# Side-chain preferences of a minibinder against an MGMT family protein

The target is an MGMT family protein from Xanthomonadales.

Target sequence: MAATSSSDESTRRILAAVRAIPPGQVAGYGEVAHRAGLPGRARLAARVLAGNGDPELPWHRVLRADGRIAFPEGSAGYREQCQRLRAEGVRVEGGRVKRQRGPRDLDEAVWGPDSGA

Starting binder sequence: SMRATRRLLERMARVLARHLGDEEARELLADVREALRLLDALEAMHRSGDPAFFRRYMPFMMYVDEINDEFEAWKRARRAAGLPDPDD

Backbone model:
């Protein structure tokens, strides 16, 4: 199956969703996919980021599906992602982004909207 | 290392290719194969000394980690269903 033509639109939507994350905010891969109109496609979102060559893409604002920094503690990737996030005022402790707000749902507060939670 | 990552992905591909009646296995295999294609491109960048290599490699490793987590979850779901270990 050749998915390349429809994947161009999916790629564009995912990249746009990532670029729309403001400085100081974060989103998991699943939330990125959901905002791109592709619910349930977290692996696709990760694939799109992995294949993207734009050095200005704010990949550092994207977290693992469970809300953690993607890279092992102590790795260069972990330090880079944390450094970029902290420069934007995001608190990172124990490999996890710390929430400031108190909306009802813990996961929702970290990953954004699902008002039904 | 990229060699260890390639070995991991190739092992996943071989295991998943034996279970093509399982939709999740088919979807994971497609992602494993895409990751292998991306790794080829990254290896070429590394060989040529492309200064963007590190920035491209970081999101790639996030993708590999996501695939691996889902592969391990797939194996756990098979065990919970009483199916044989797919690695053997």
């Amino acid at each position: 199956m050749a998915a390349t033509s429809s994947s161009d639109e999916s790629t564009r939507r995912i990249l746009a969703a990532v670029r729309a994350i403001p400085p100081g905010q974060v989103a998991g891969y699943g939330e990125v996919a959901h905002r791109a109109g592709l619910p349930g496609r977290a692996r696709l979102a990760a694939r799109v980021l992995a294949g993207n060559g734009d050095p200005e893409l704010p990949w550092h604002r994207v977290l693992r599906a469970d809300g953690r920094i993607a890279f092992p503690e102590g790795s260069a990737g972990y330090r880079e992602q944390c450094q970029r996030l902290r420069a934007e005022g995001v608190r990172v402790e124990g490999g996890r982004v710390k929430r400031q707000r108190g909306p009802r749902d813990l996961d929702e507060a970290v990953w954004g909207p699902d008002s039904g939670a | 290392s990229m060699r260890a990552t390639r070995r991991l992905l190739e092992r996943m591909a071989r295991v998943l290719a034996r279970h093509l009646g399982d939709e999740e296995a088919r979807e994971l295999l497609a992602d494993v194969r895409e990751a292998l294609r991306l790794l080829d491109a990254l290896e070429a960048m590394h060989r040529s000394g492309d200064p963007a290599f590190f920035r491209r490699y970081m999101p790639f490793m996030m993708y590999v980690d996501e695939i691996n987590d889902e592969f391990e979850a797939w194996k756990r779901a098979r065990r919970a269903a009483g199916l044989p270990d797919p690695d053997d």

Nothing here has been assayed; all structures and effects on binding are a model's predictions.

## The helical face and its margins

The first design introduces Pro59Glu in binder helix 3, where the proline rests against target Leu49 and Ala50. With this edit, the binder is predicted to bind worse. No reliable pose emerges, perhaps because a charge suits this nonpolar patch poorly. Only improvements are carried forward, so the starting binder remains the current lead.

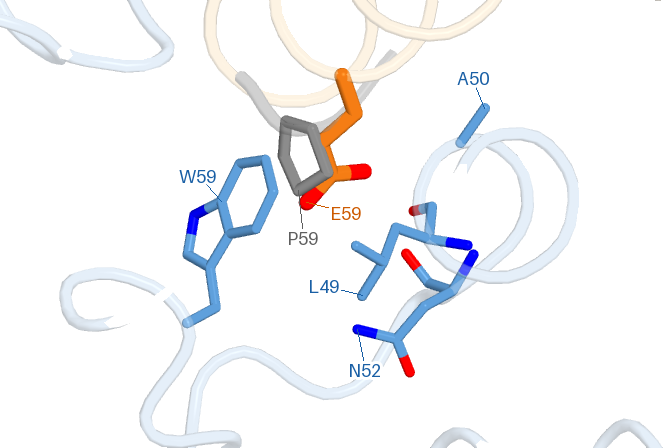
Pro59Glu near target Leu49, Ala50 and Trp59, with the old side chain gray, the new one orange and target residues blue. Only one of the repeated predictions is pictured each time, with dashes for its possible hydrogen bonds; the text goes by what most predictions agree on, which may be fewer bonds.

Asp31Gln replaces a helix 2 aspartate that forms a salt bridge with target Arg43. In a word, the prediction is worse. The binder cannot be placed with confidence, and the lost charge pairing is a likely cause.

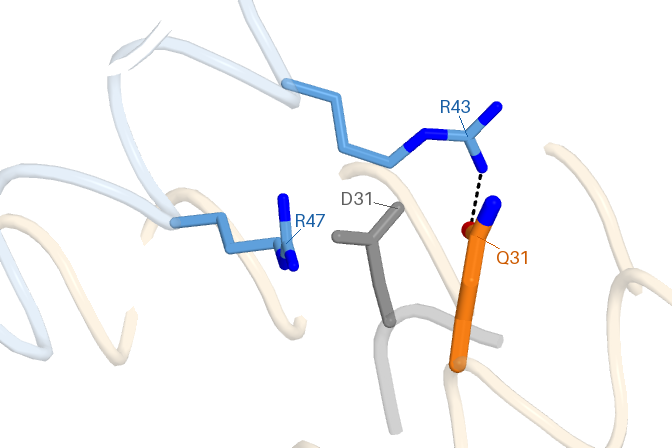
Asp31Gln beside target Arg43 and Arg47.

Met62Arg alters a helix 3 methionine lying against target Tyr29. For predicted binding, the edit is very harmful. The pose is uncertain, but partly burying a charge here is plausibly costly.

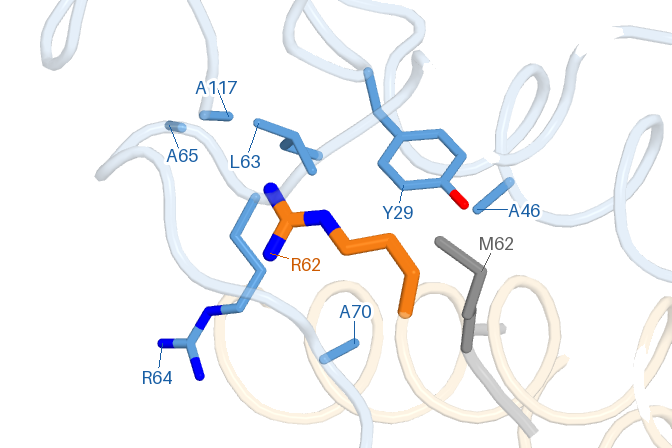
Met62Arg near target Tyr29, Arg64 and Ala70.

Glu70Arg reverses the charge of a helix 3 residue salt-bridged to target Arg43. The binder ends up with weaker modelled binding and no dependable pose, presumably because repulsion replaces attraction.

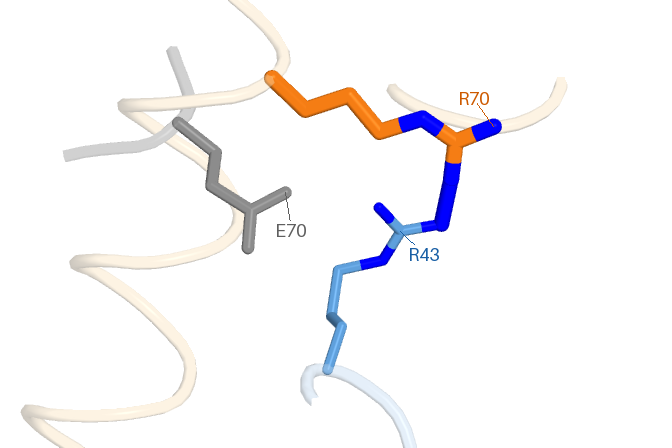
Glu70Arg beside target Arg43.

Glu34Ser shortens a helix 2 side chain that only grazes target Arg47. The computed effect is best summed up as neutral. Serine grazes the same residue, suggesting that the glutamate contributes little.

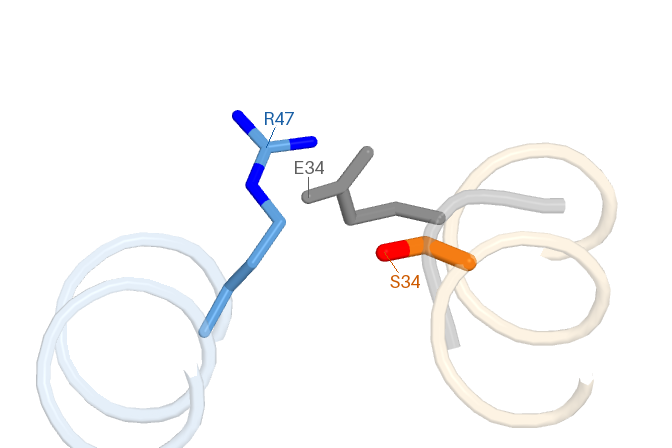
Glu34Ser beside target Arg47.

Arg56Lys changes a helix 3 arginine that leans on target Asn52 and hydrogen-bonds to its backbone. For predicted binding, this is inconsequential. Lysine merely brushes the target from Ala50 to Gly53, so the hydrogen bond appears dispensable.

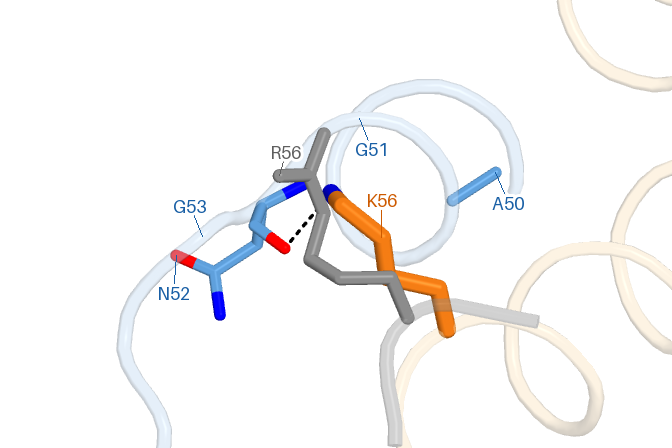
Arg56Lys along target Ala50 to Gly53.

Ile67Tyr enlarges a helix 3 residue in marginal contact with target Arg43. Here the binder is expected to bind far worse. No convincing pose results, and so light an original contact does not explain the loss.

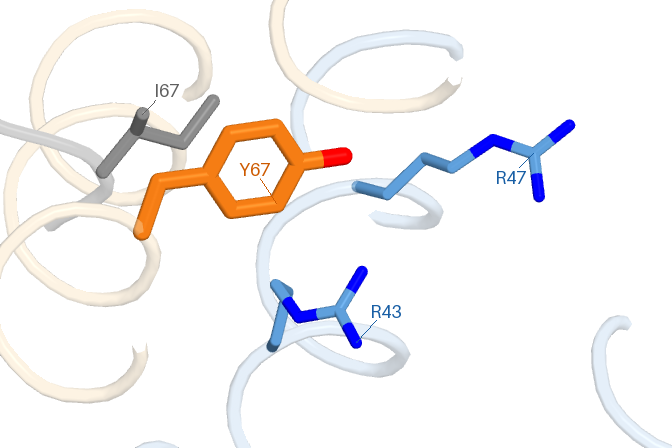
Ile67Tyr near target Arg43 and Arg47.

Glu34Asp/Glu66Arg edits both the glutamate skimming target Arg47 and a helix 3 glutamate resting on target Arg43. In a word, the pair is predicted to be neutral. Binder Asp34 gains a salt bridge to target Arg47, binder Arg66 meets target Tyr29 and Ala46, and other helix 3 contacts shift. Gains and losses may cancel, but the two effects cannot be separated.

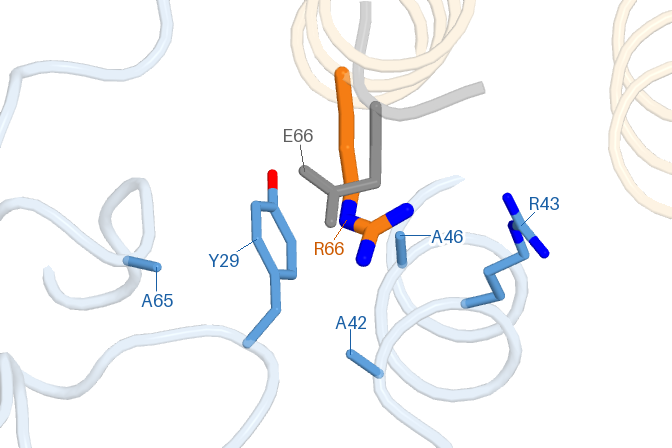
Glu66Arg among target Tyr29, Arg43 and Ala46.

Phe54Tyr/Arg56His alters helix 3 residues that contact target Ala76 and Asn52, respectively. For modelled binding, the pair makes little difference. Binder Tyr54 has no consistent partner and His56 makes only glancing contacts, while binder Met61 reaches target Phe71. Neither original side chain seems essential.

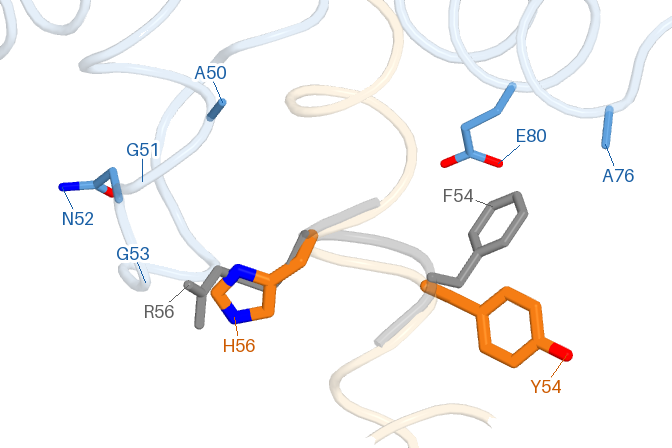
Phe54Tyr/Arg56His with target Asn52, Gly53, Ala76 and Glu80.

## Helix 3 and the neighbouring contacts of helix 2

Tyr63Arg, again made in the starting binder, removes a helix 3 ring lying across target Ala46, Arg47 and Ala50. The binder comes out far worse in predicted binding, without a reliable pose. Arginine probably covers the alanines poorly and repels target Arg47.

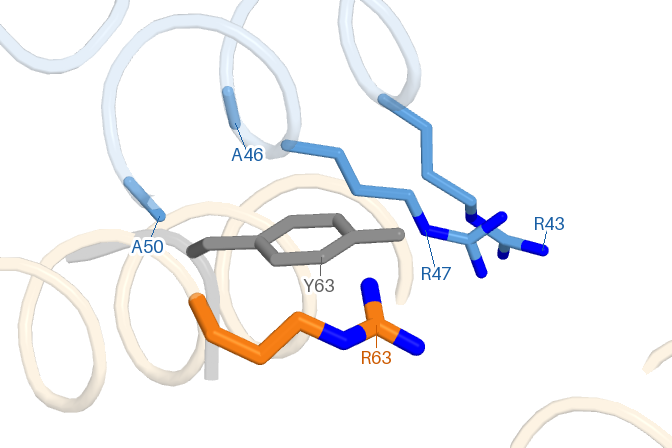
Tyr63Arg over target Ala46, Arg47 and Ala50.

Leu38Met/Met58Leu changes a helix 2 leucine that just reaches target Ala50 and a helix 3 methionine set against target Trp59 and Phe71. Summed up in a word, the prediction is better. Binder Met38 now sits against target Ala50, Leu58 keeps both aromatic partners and adds target Gly77 and Glu80, and binder Met61 meets target Phe71. A closer nonpolar fit is the likely reason, although neither edit can be credited alone. This design becomes the current lead.

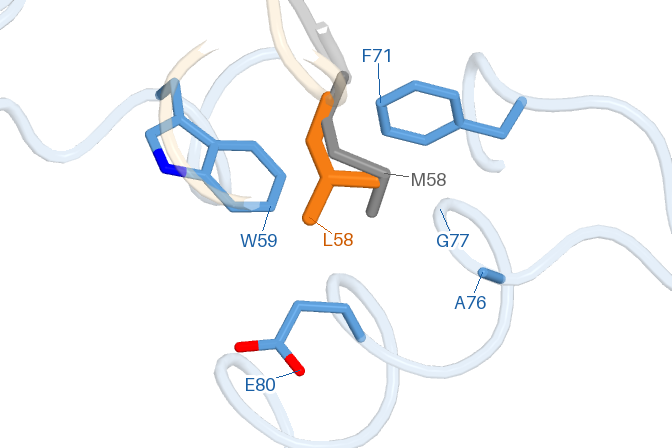
Met58Leu among target Trp59, Phe71, Gly77 and Glu80.

Tyr63Ile/Asp69His replaces the ring over target Ala46, Arg47 and Ala50, together with a helix 3 aspartate salt-bridged to target Arg64. For computed binding, the combination is very damaging. The pose is unresolved, and the missing ring, the missing charge or both could be responsible.

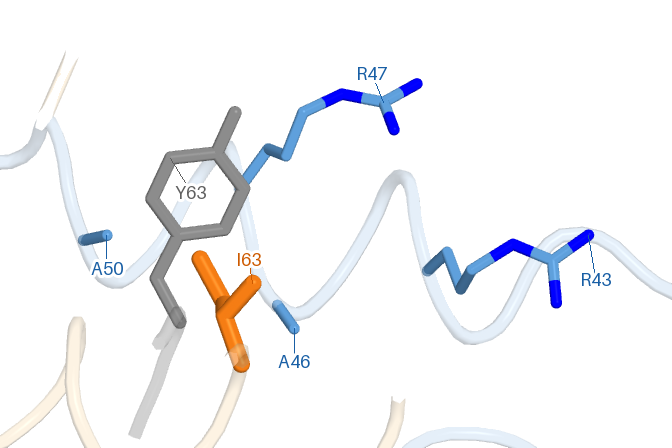
Tyr63Ile over target Ala46, Arg47 and Ala50.

Met62Tyr edits a residue that, in the current lead, touches target Tyr29, Val62 and Ala70 and has a backbone hydrogen bond to Tyr29. The binder is predicted to bind about as well as before, and the edit is not kept. The new ring contacts target Tyr29, Leu63, Arg64 and Ala70 and hydrogen-bonds to Gln81, so the site apparently has room for a larger uncharged group.

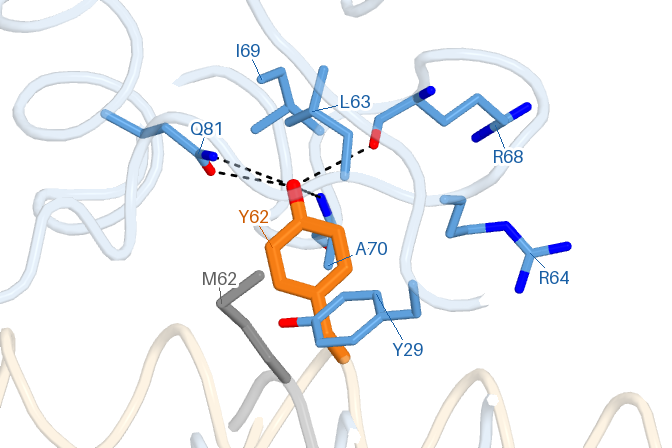
Met62Tyr among target Tyr29, Arg64, Ala70 and Gln81.

Asp31Asn neutralises the helix 2 aspartate, which now pairs with both Arg43 and Arg47 of the target. Put briefly, the prediction is far worse. No trustworthy pose is found. Asparagine nearly matches aspartate in shape, so this result, with Asp31Gln, points to the charge as the important feature.

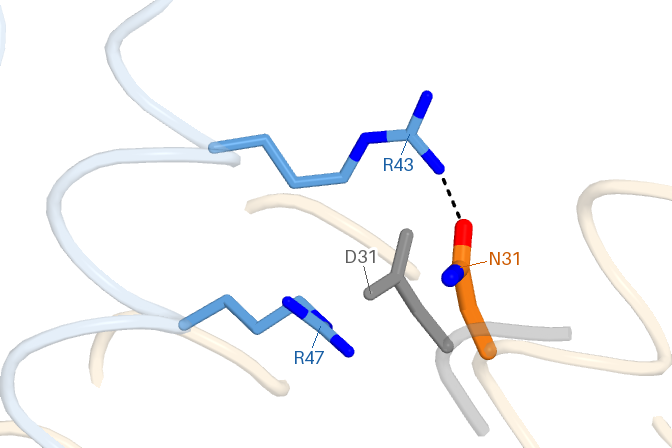
Asp31Asn beside target Arg43 and Arg47.

Met62Arg/Glu66Val changes the methionine beside target Tyr29, Val62 and Ala70 and the glutamate against target Ala42, Arg43 and Ala46. For predicted binding, the pair is harmful. Binder Arg62 hydrogen-bonds to target Tyr29 and Gln81 and to the backbone of Trp59 and Val62, while binder Val66 touches target Tyr29, Arg43 and Ala46. The earlier Met62Arg design casts suspicion on the arginine, but this one isolates neither edit.

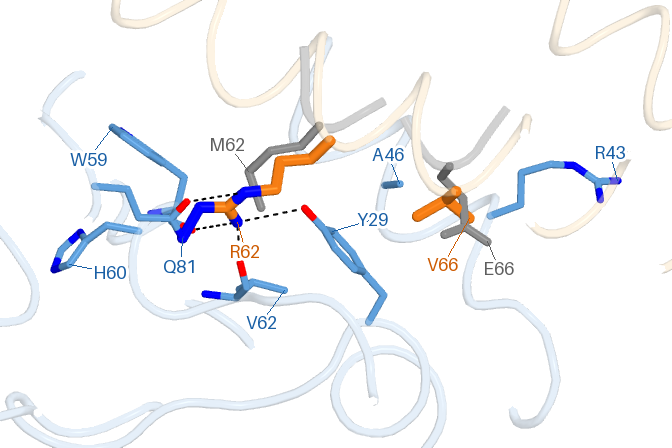
Met62Arg/Glu66Val with target Tyr29, Arg43, Trp59 and Gln81.

Tyr63Gln substitutes a flexible amide for the ring covering target Ala46, Arg47 and Ala50. With this edit, expected binding ends up far weaker, and the binder's placement is uncertain. Since glutamine is uncharged, loss of the broad aromatic surface is the simplest explanation common to the substitutions here.

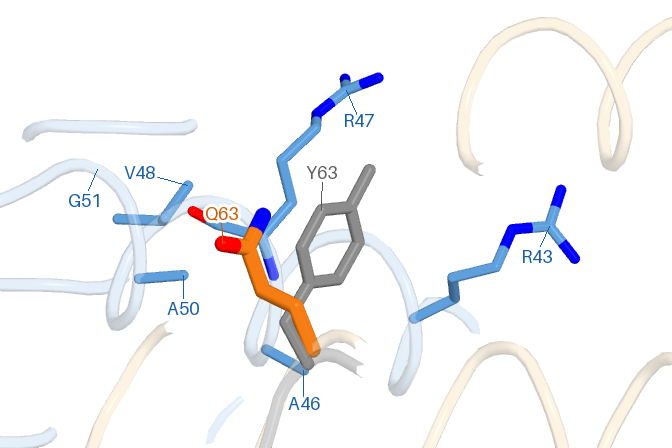
Tyr63Gln laid onto the earlier design's pose, near target Ala46, Arg47 and Ala50.

## The surfaces around target Pro55 and Tyr29

Arg55His edits a helix 3 arginine that rests on Pro55 in a target loop. In a word, modelled binding is better. Histidine keeps that contact, and binder Met62 gains target Trp59, while binder Leu58 and Glu66 lose target Gly77 and Ala42, respectively. A compact ring may suit the proline, though the contacts do not clearly explain the gain. The edit joins Leu38Met/Met58Leu in the current lead.

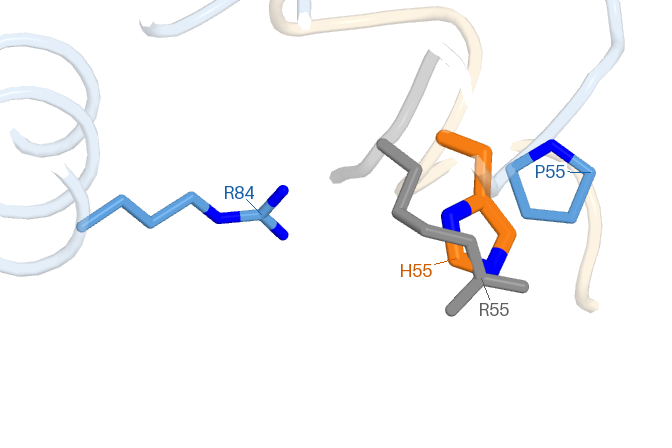
Arg55His near target Pro55 and Arg84.

Met62Arg is next made alone in this background, where the methionine lies among target Tyr29, Trp59, Val62, Ala70 and Phe71. For predicted binding, it is severely harmful. Arginine again hydrogen-bonds to target Tyr29, Gln81 and the nearby backbone, and binder Ile67 loses target Arg43. Those bonds probably fail to repay the cost of stripping water from a charged group in a largely nonpolar pocket.

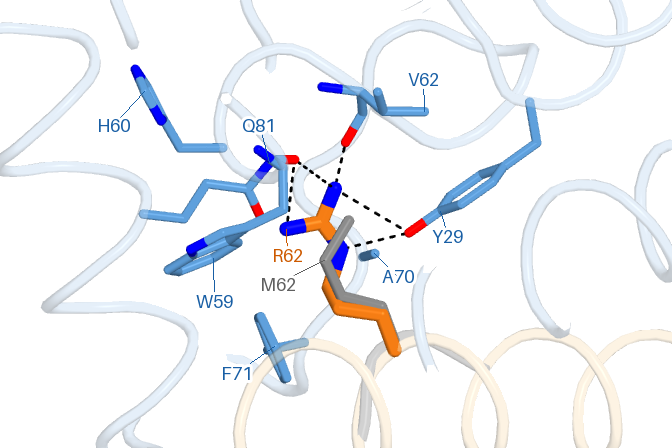
Met62Arg among target Tyr29, Trp59, Val62, Phe71 and Gln81.

Glu66Val, made alone, replaces the helix 3 glutamate now lying against target Tyr29, Arg43 and Ala46. The binder is predicted to bind far better, and the edit is kept. Valine touches the same residues; binder Leu58 regains target Gly77, while binder Met62 and Ile67 lose target Ala70 and Arg43, respectively. Valine probably covers this patch without burying a charge, as glutamate or arginine would. The result also implicates the arginine in the loss seen with Met62Arg/Glu66Val.

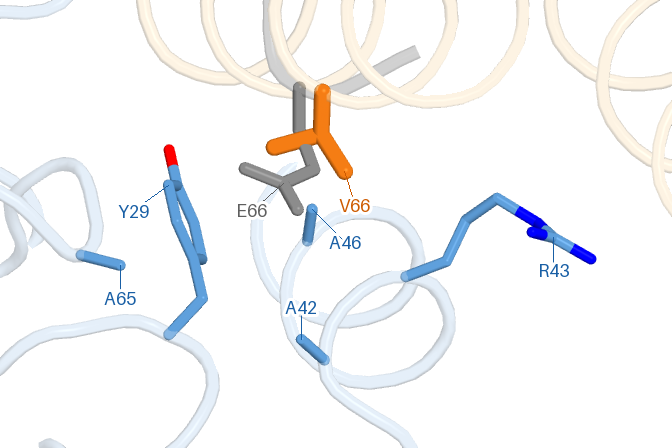
Glu66Val among target Tyr29, Arg43 and Ala46.

## The interface as a whole

The best design carries Leu38Met/Arg55His/Met58Leu/Glu66Val and is predicted to bind far better than the starting binder, with a confidently modelled interface.

Final binder sequence: SMRATRRLLERMARVLARHLGDEEARELLADVREALRMLDALEAMHRSGDPAFFHRYLPFMMYVDVINDEFEAWKRARRAAGLPDPDD

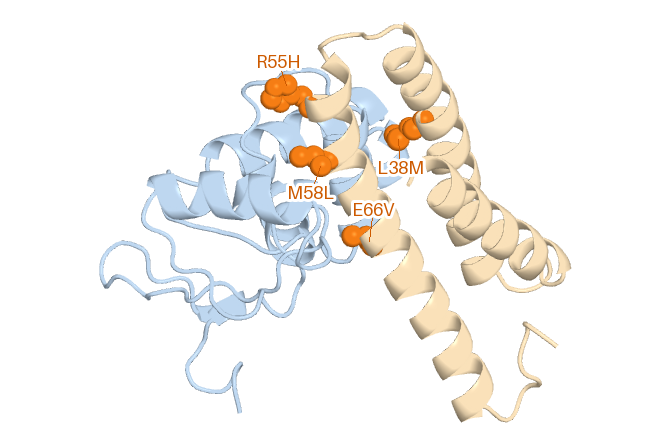
The final complex, with the target pale blue, the binder pale orange and side chains that differ from the start as orange spheres.

The predictions favor a largely nonpolar stripe along binder helix 3. Leu58, Pro59 and Met62 meet the target's aromatic cluster of Tyr29, Trp59 and Phe71. Binder position 63 is best served by tyrosine over target Ala46, Arg47 and Ala50, and position 66 by a small hydrophobic side chain such as valine. Histidine is preferred at binder position 55, while Met38 and Leu58 are supported only as a pair.

Around this stripe, the predictions favor acidic residues facing the target's arginines: binder Asp31 and Glu70 pair with target Arg43, and binder Asp65 and Asp69, neither tested alone, pair with target Arg64. Binder positions 34, 54 and 56 tolerate the substitutions tried, and position 62 accepts tyrosine. The changes to avoid in the binder are glutamate at 59, arginine at 62 or 70, a neutral amide at 31, tyrosine at 67 and loss of the ring at 63.